# Substitutions in an antibody Fv directed at a cold shock domain-containing protein

The target was a cold shock domain-containing protein from *Bradyrhizobium*.

Target sequence: MPKGMVKLFKEDKGFGFIKPDTGGEDIFFHVTSLLPGVTPRPGDRVTFELGVDRRTGRSRADKVMMG

Starting Fv, numbered sequentially along each chain: VH: EVQLVESGGGLVQPGGSLRLSCAASGFTLRSLLMNWVRQAPGKGLEWVGEISNIGGTVTTHYAESVKGRFTISRDDSKNSLYLQMNSLKTEDTAVYYCARIVGIPYLKYTGDSPKAPWGQGTTVTVSS VL: DIVMTQTPLSLSVTPGQPASISCKSSQSLVDPGGTNLLNWVLQKPGQSPQRLIYEASTRDSGVPDRFSGSGSGTDFTLKISRVEAEDVGVYYCMQSLKGPTFGQGTKLEIK

All structures and binding outcomes described here were predicted by computation, not measured.

## 1. Heavy-chain Leu33→Tyr + Ile104→Asn

Predicted binding after heavy-chain Leu33→Tyr + Ile104→Asn remained comparable to that of the starting design. In CDR-H1, Tyr33 kept leucine's contacts with target Val52 and Gly57 and also reached Arg54. In CDR-H3, Asn104 still lay against target Thr56 but no longer against Arg55. Gain and loss may have cancelled, and neither substitution was kept.

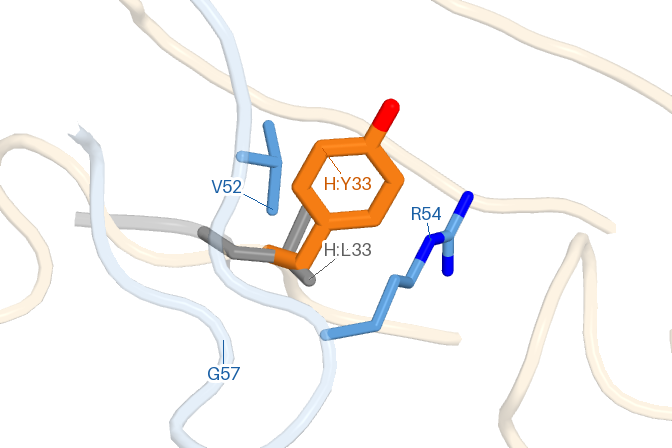
Heavy-chain Leu33→Tyr (old side chain gray, new orange) with target Val52, Arg54 and Gly57 (blue). The close-ups each come from a single predicted structure, whose polar contacts are dashed; only those that persist from model to model count as bonds in the text.

## 2. Heavy-chain Ser31→Arg

Heavy-chain Ser31→Arg was evaluated, and the variant was predicted to bind as strongly as the starting design. This CDR-H1 serine had hydrogen-bonded to target Glu25 and Arg58. Arginine formed a salt bridge with Glu25 but brought positive charge near Arg58, plausibly offsetting the benefit. Serine stayed.

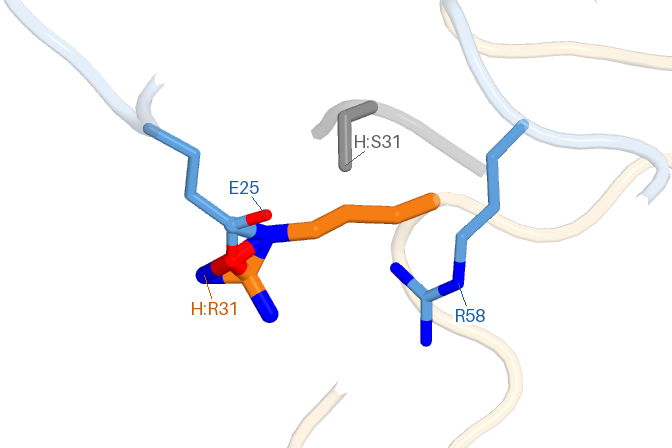
Heavy-chain Ser31→Arg with target Glu25 and Arg58.

## 3. Heavy-chain Ile104→Ser + light-chain Gly33→Asp

The computed effect of heavy-chain Ile104→Ser + light-chain Gly33→Asp on binding was an improvement. Where glycine had made no lasting contact, Asp33 in CDR-L1 hydrogen-bonded to target His30 and Thr32 and formed a salt bridge with Arg60. Ser104 gave up packing against target Thr56 but gained hydrogen bonds to the Arg55 backbone. Either could have helped on this polar, basic surface, and both were carried forward.

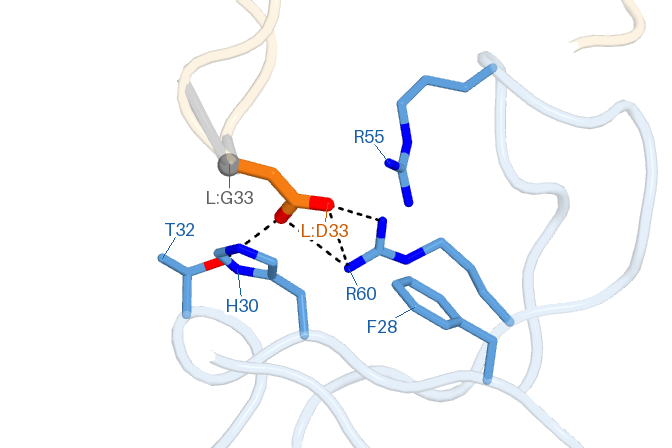
Light-chain Gly33→Asp, the old binder superimposed on the new pose, with target Phe28, His30, Thr32, Arg55 and Arg60.

## 4. Light-chain Asp31→Gln + Ser96→Trp

Modelled binding deteriorated after light-chain Asp31→Gln + Ser96→Trp. In CDR-L3, Trp96 replaced a backbone hydrogen bond to target Arg54 with packing against Arg54 and Arg55, while heavy-chain Arg100 and Ser104 lost hydrogen bonds to the target backbone. Light-chain position 31 remained peripheral. Added bulk or the removal of an acid near arginines may have been responsible, and the pair was discarded.

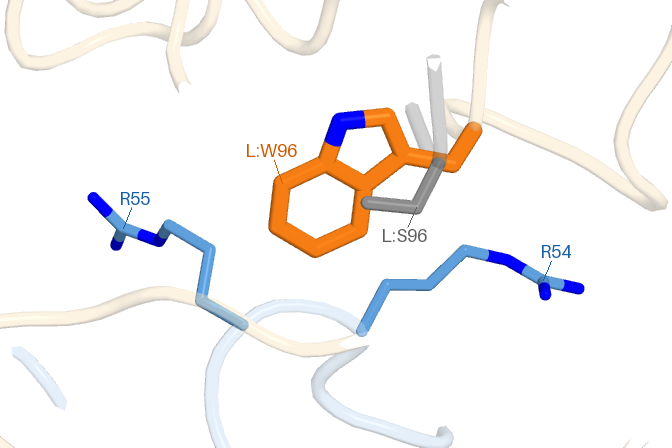
Light-chain Ser96→Trp with target Arg54 and Arg55.

## 5. Heavy-chain Ser104→Thr

With heavy-chain Ser104→Thr, the Fv was expected to bind about as strongly as the best design so far. Threonine preserved the main-chain hydrogen bond with target Arg55 but lost serine's other contacts with that residue, suggesting that these mattered little. Serine was retained.

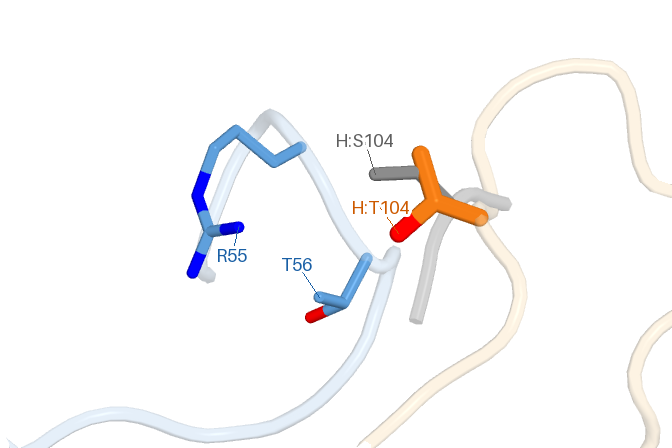
Heavy-chain Ser104→Thr with target Arg55 and Thr56.

## 6. Heavy-chain Asn53→Gln

The predicted effect of heavy-chain Asn53→Gln was neutral. At this stage the CDR-H2 asparagine only grazed target Ser59, so little was apparently forfeited when the longer glutamine made no persistent contact. The substitution was not adopted.

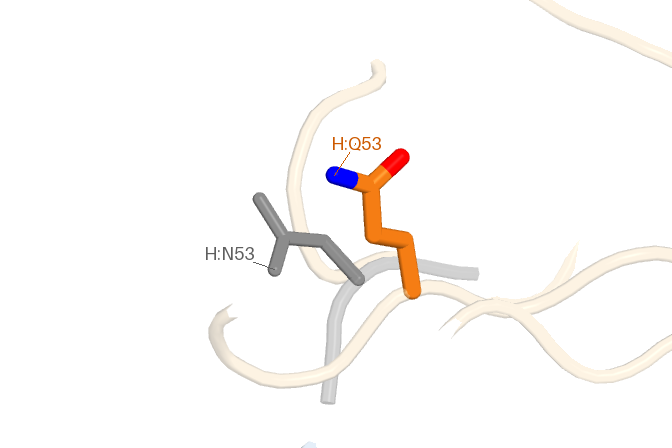
Heavy-chain Asn53→Gln, with no target residue near enough to be drawn.

## 7. Heavy-chain Thr110→Trp

Predicted binding after heavy-chain Thr110→Trp improved greatly. Threonine at this CDR-H3 position had no stable partner. Tryptophan packed against target Phe17, Asp26, Phe28 and Arg58 and hydrogen-bonded to the Asp26 backbone. A broad indole ring suits both aromatic neighbours and arginine's flat cationic group, which probably explained the gain, although neighbouring contacts also shifted. Trp110 was carried forward.

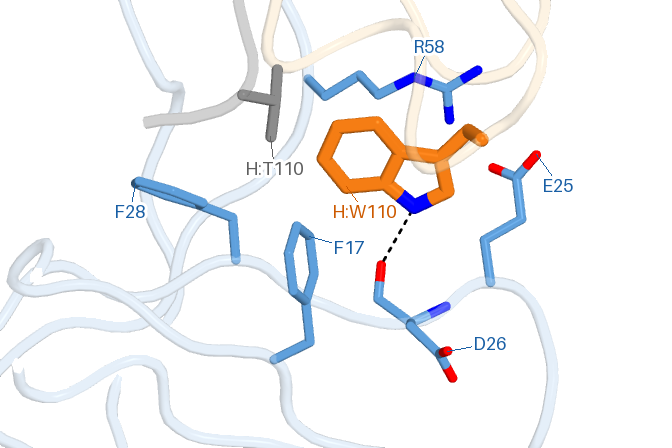
Heavy-chain Thr110→Trp, the old binder superimposed on the new pose, with target Phe17, Glu25, Asp26, Phe28 and Arg58.

## 8. Heavy-chain Gly55→Glu + light-chain Pro100→Ile

The variant bearing heavy-chain Gly55→Glu + light-chain Pro100→Ile was computed to bind as strongly as the best design so far. Glu55 in CDR-H2 rested against target Leu50, which glycine had only brushed, but formed no salt bridge. Ile100 in CDR-L3, like proline, scarcely reached target Arg54. Other light-chain contacts with Arg54 appeared without evident benefit, and neither substitution was kept.

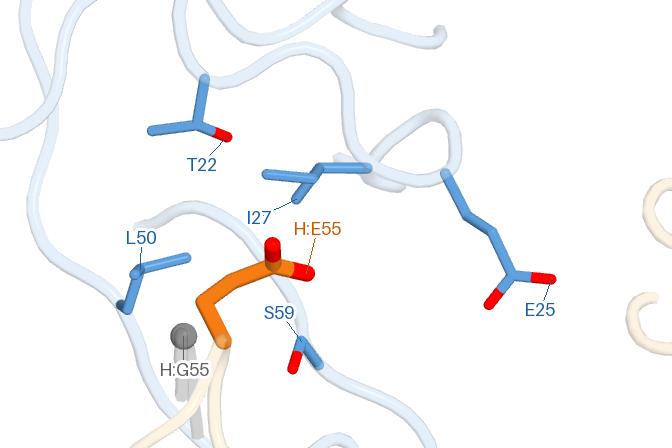
Heavy-chain Gly55→Glu with target Thr22, Glu25, Ile27, Leu50 and Ser59.

## 9. Heavy-chain Tyr106→Ile + light-chain Lys98→Tyr

The modelled effect of heavy-chain Tyr106→Ile + light-chain Lys98→Tyr was an improvement in binding. Ile106 in CDR-H3 maintained packing against target Phe28 and Thr56 but lost Phe15. Tyr98 in CDR-L3 made a backbone hydrogen bond to target Arg54, which lysine had hardly contacted. Removing a positive charge near that arginine may have helped, but the substitutions were not tested separately. Both were kept.

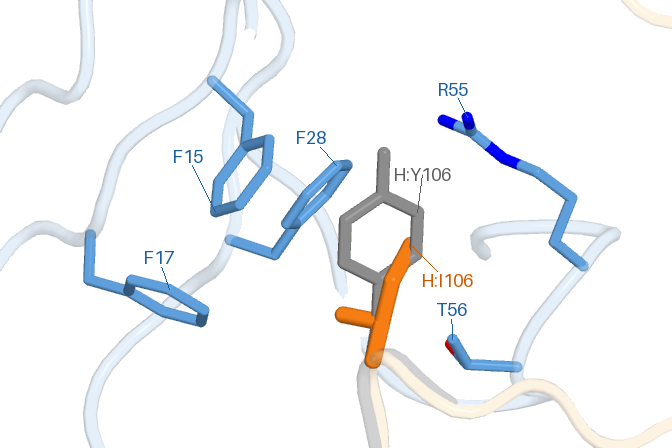
Heavy-chain Tyr106→Ile with target Phe15, Phe17, Phe28, Arg55 and Thr56.

## 10. Heavy-chain Asp112→Pro

Computed binding after heavy-chain Asp112→Pro deteriorated sharply. The CDR-H3 aspartate had formed a salt bridge with target Arg58, whereas proline made no sustained contact. Heavy-chain Arg100 also came close to Arg58, so attraction probably gave way to repulsion, and proline may have constrained the loop as well. Aspartate stayed.

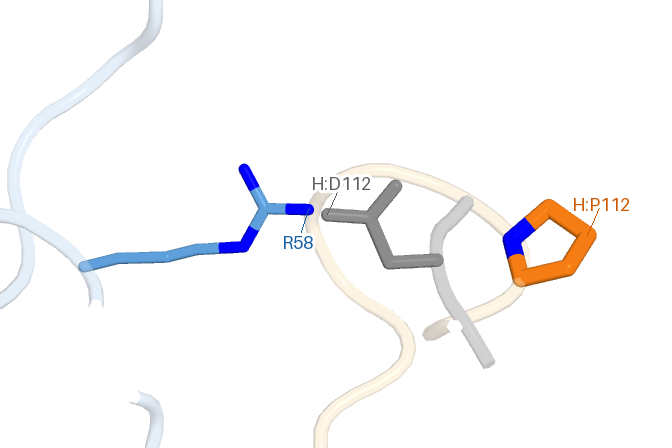
Heavy-chain Asp112→Pro with target Arg58.

## 11. Heavy-chain Leu107→Trp + light-chain Asp33→Ser

Heavy-chain Leu107→Trp + light-chain Asp33→Ser gave an Fv predicted to bind far more weakly than the best design so far. In CDR-H3, Trp107 abandoned leucine's target partners, Thr56 and Arg58, for Lys10, Lys13 and Phe15. Ser33 still touched target His30 but lost the hydrogen bond to Thr32 and the salt bridges to Arg55 and Arg60. Both the displaced packing and the missing charge could have contributed, and the pair was rejected.

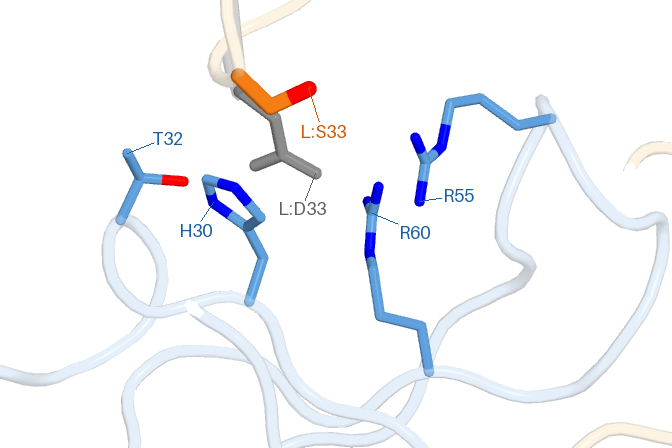
Light-chain Asp33→Ser with target His30, Thr32, Arg55 and Arg60.

## 12. Heavy-chain Leu32→Phe

The effect of heavy-chain Leu32→Phe on predicted binding was an improvement. Both residues packed against target Arg58 from CDR-H1, so the contacts did not clearly explain the difference. An aromatic ring may have offered arginine a cation–π interaction unavailable to leucine. Phe32 was carried forward.

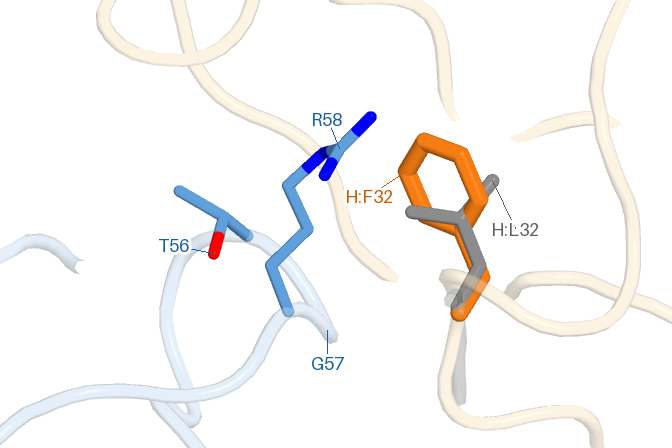
Heavy-chain Leu32→Phe with target Thr56, Gly57 and Arg58.

## 13. Heavy-chain Ile106→Met + Tyr109→Val

Modelled binding after heavy-chain Ile106→Met + Tyr109→Val deteriorated greatly. Within CDR-H3, Met106 kept target Phe28 but exchanged Thr56 for Phe15. Val109 still met target Phe17 but lost tyrosine's packing and hydrogen bond with Asp26, and heavy-chain Trp110 lost its bond to the Asp26 backbone. Disruption around that aspartate was a plausible cause, although neither substitution was isolated. Both were discarded.

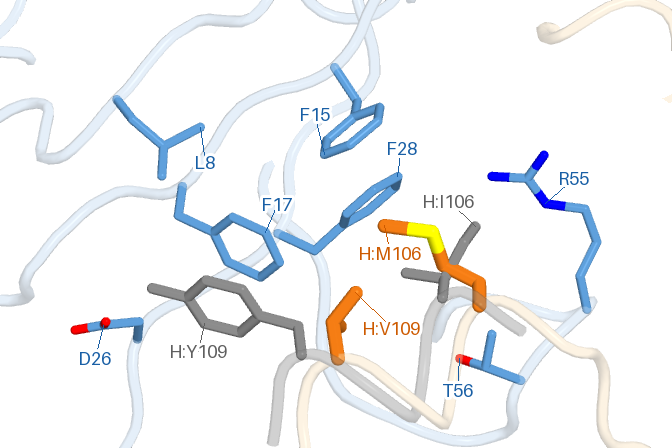
Heavy-chain Ile106→Met + Tyr109→Val with target residues including Phe15, Phe17, Asp26, Phe28 and Thr56.

## 14. Heavy-chain Phe32→Leu + Asn53→His

Heavy-chain Phe32→Leu + Asn53→His was evaluated, and the variant was expected to bind more weakly than the best design so far. Leu32 only skimmed target Arg58, and His53 lacked the backbone hydrogen bond to target Ser59 that asparagine had regained in trial 7. Reversing trial 12 probably explained at least part of the decline, leaving histidine's share uncertain. Neither substitution was adopted.

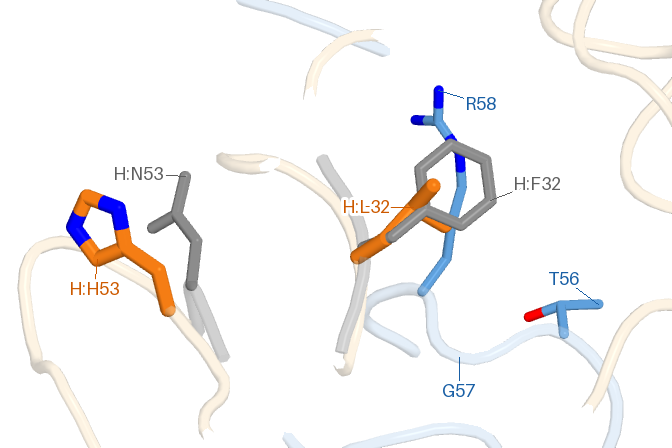
Heavy-chain Phe32→Leu + Asn53→His with target Thr56, Gly57 and Arg58.

## 15. Heavy-chain Leu33→Ile + Ile54→Val

The computed effect of heavy-chain Leu33→Ile + Ile54→Val was neutral. Ile33 preserved leucine's contacts and added target Arg54, while the shorter Val54 in CDR-H2 held target Leu50 and Gly51 but lost Val52. These conservative substitutions appeared to be tolerated together, but were not kept.

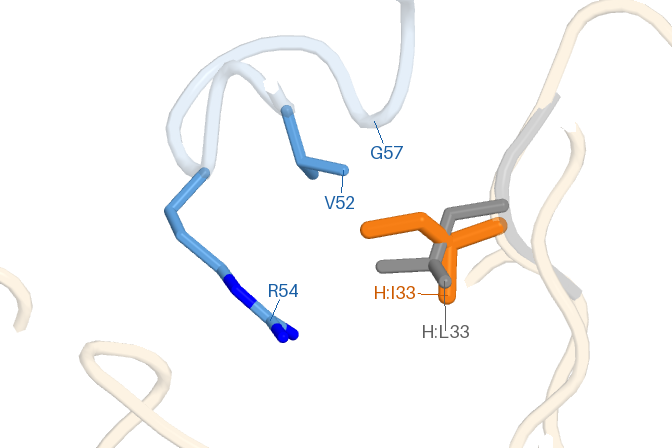
Heavy-chain Leu33→Ile with target Val52, Arg54 and Gly57.

## The resulting design and the target's preferences

The best design overall was predicted to bind far more strongly than the starting Fv, with a confidently modelled interface. It carried heavy-chain Leu32→Phe + Ile104→Ser + Tyr106→Ile + Thr110→Trp and light-chain Gly33→Asp + Lys98→Tyr.

Final sequence: VH: EVQLVESGGGLVQPGGSLRLSCAASGFTLRSFLMNWVRQAPGKGLEWVGEISNIGGTVTTHYAESVKGRFTISRDDSKNSLYLQMNSLKTEDTAVYYCARIVGSPILKYWGDSPKAPWGQGTTVTVSS VL: DIVMTQTPLSLSVTPGQPASISCKSSQSLVDPDGTNLLNWVLQKPGQSPQRLIYEASTRDSGVPDRFSGSGSGTDFTLKISRVEAEDVGVYYCMQSLYGPTFGQGTKLEIK

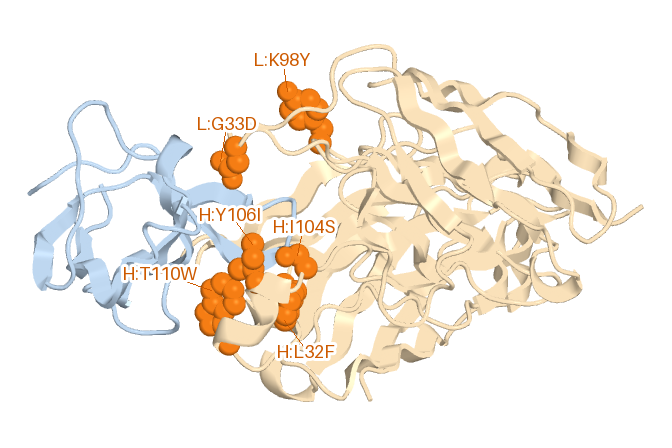
The final complex, with the target pale blue, the binder pale orange and side chains differing from the start as orange spheres.

The predictions favored aromatic and acidic side chains directed at the target's phenylalanines and arginines. Single substitutions in the heavy chain gave the clearest evidence, supporting tryptophan at 110 against target Phe17 and Phe28, and both aspartate at 112 and phenylalanine at 32 beside target Arg58.

Paired substitutions suggested, less directly, an acid at light-chain 33 facing target Arg55 and Arg60, aliphatic residues at heavy-chain 106 and 107 against target Thr56, and tyrosines at heavy-chain 109 and light-chain 98. Heavy-chain 104 accepted serine or threonine, and heavy-chain 33 and 54 tolerated similar hydrophobic residues.

The predictions argued against removing the acids paired with target arginines or disturbing the hydrogen bonds to target Asp26. Nor did they favor bulk for its own sake, since variants containing tryptophan at light-chain 96 or heavy-chain 107 fared worse.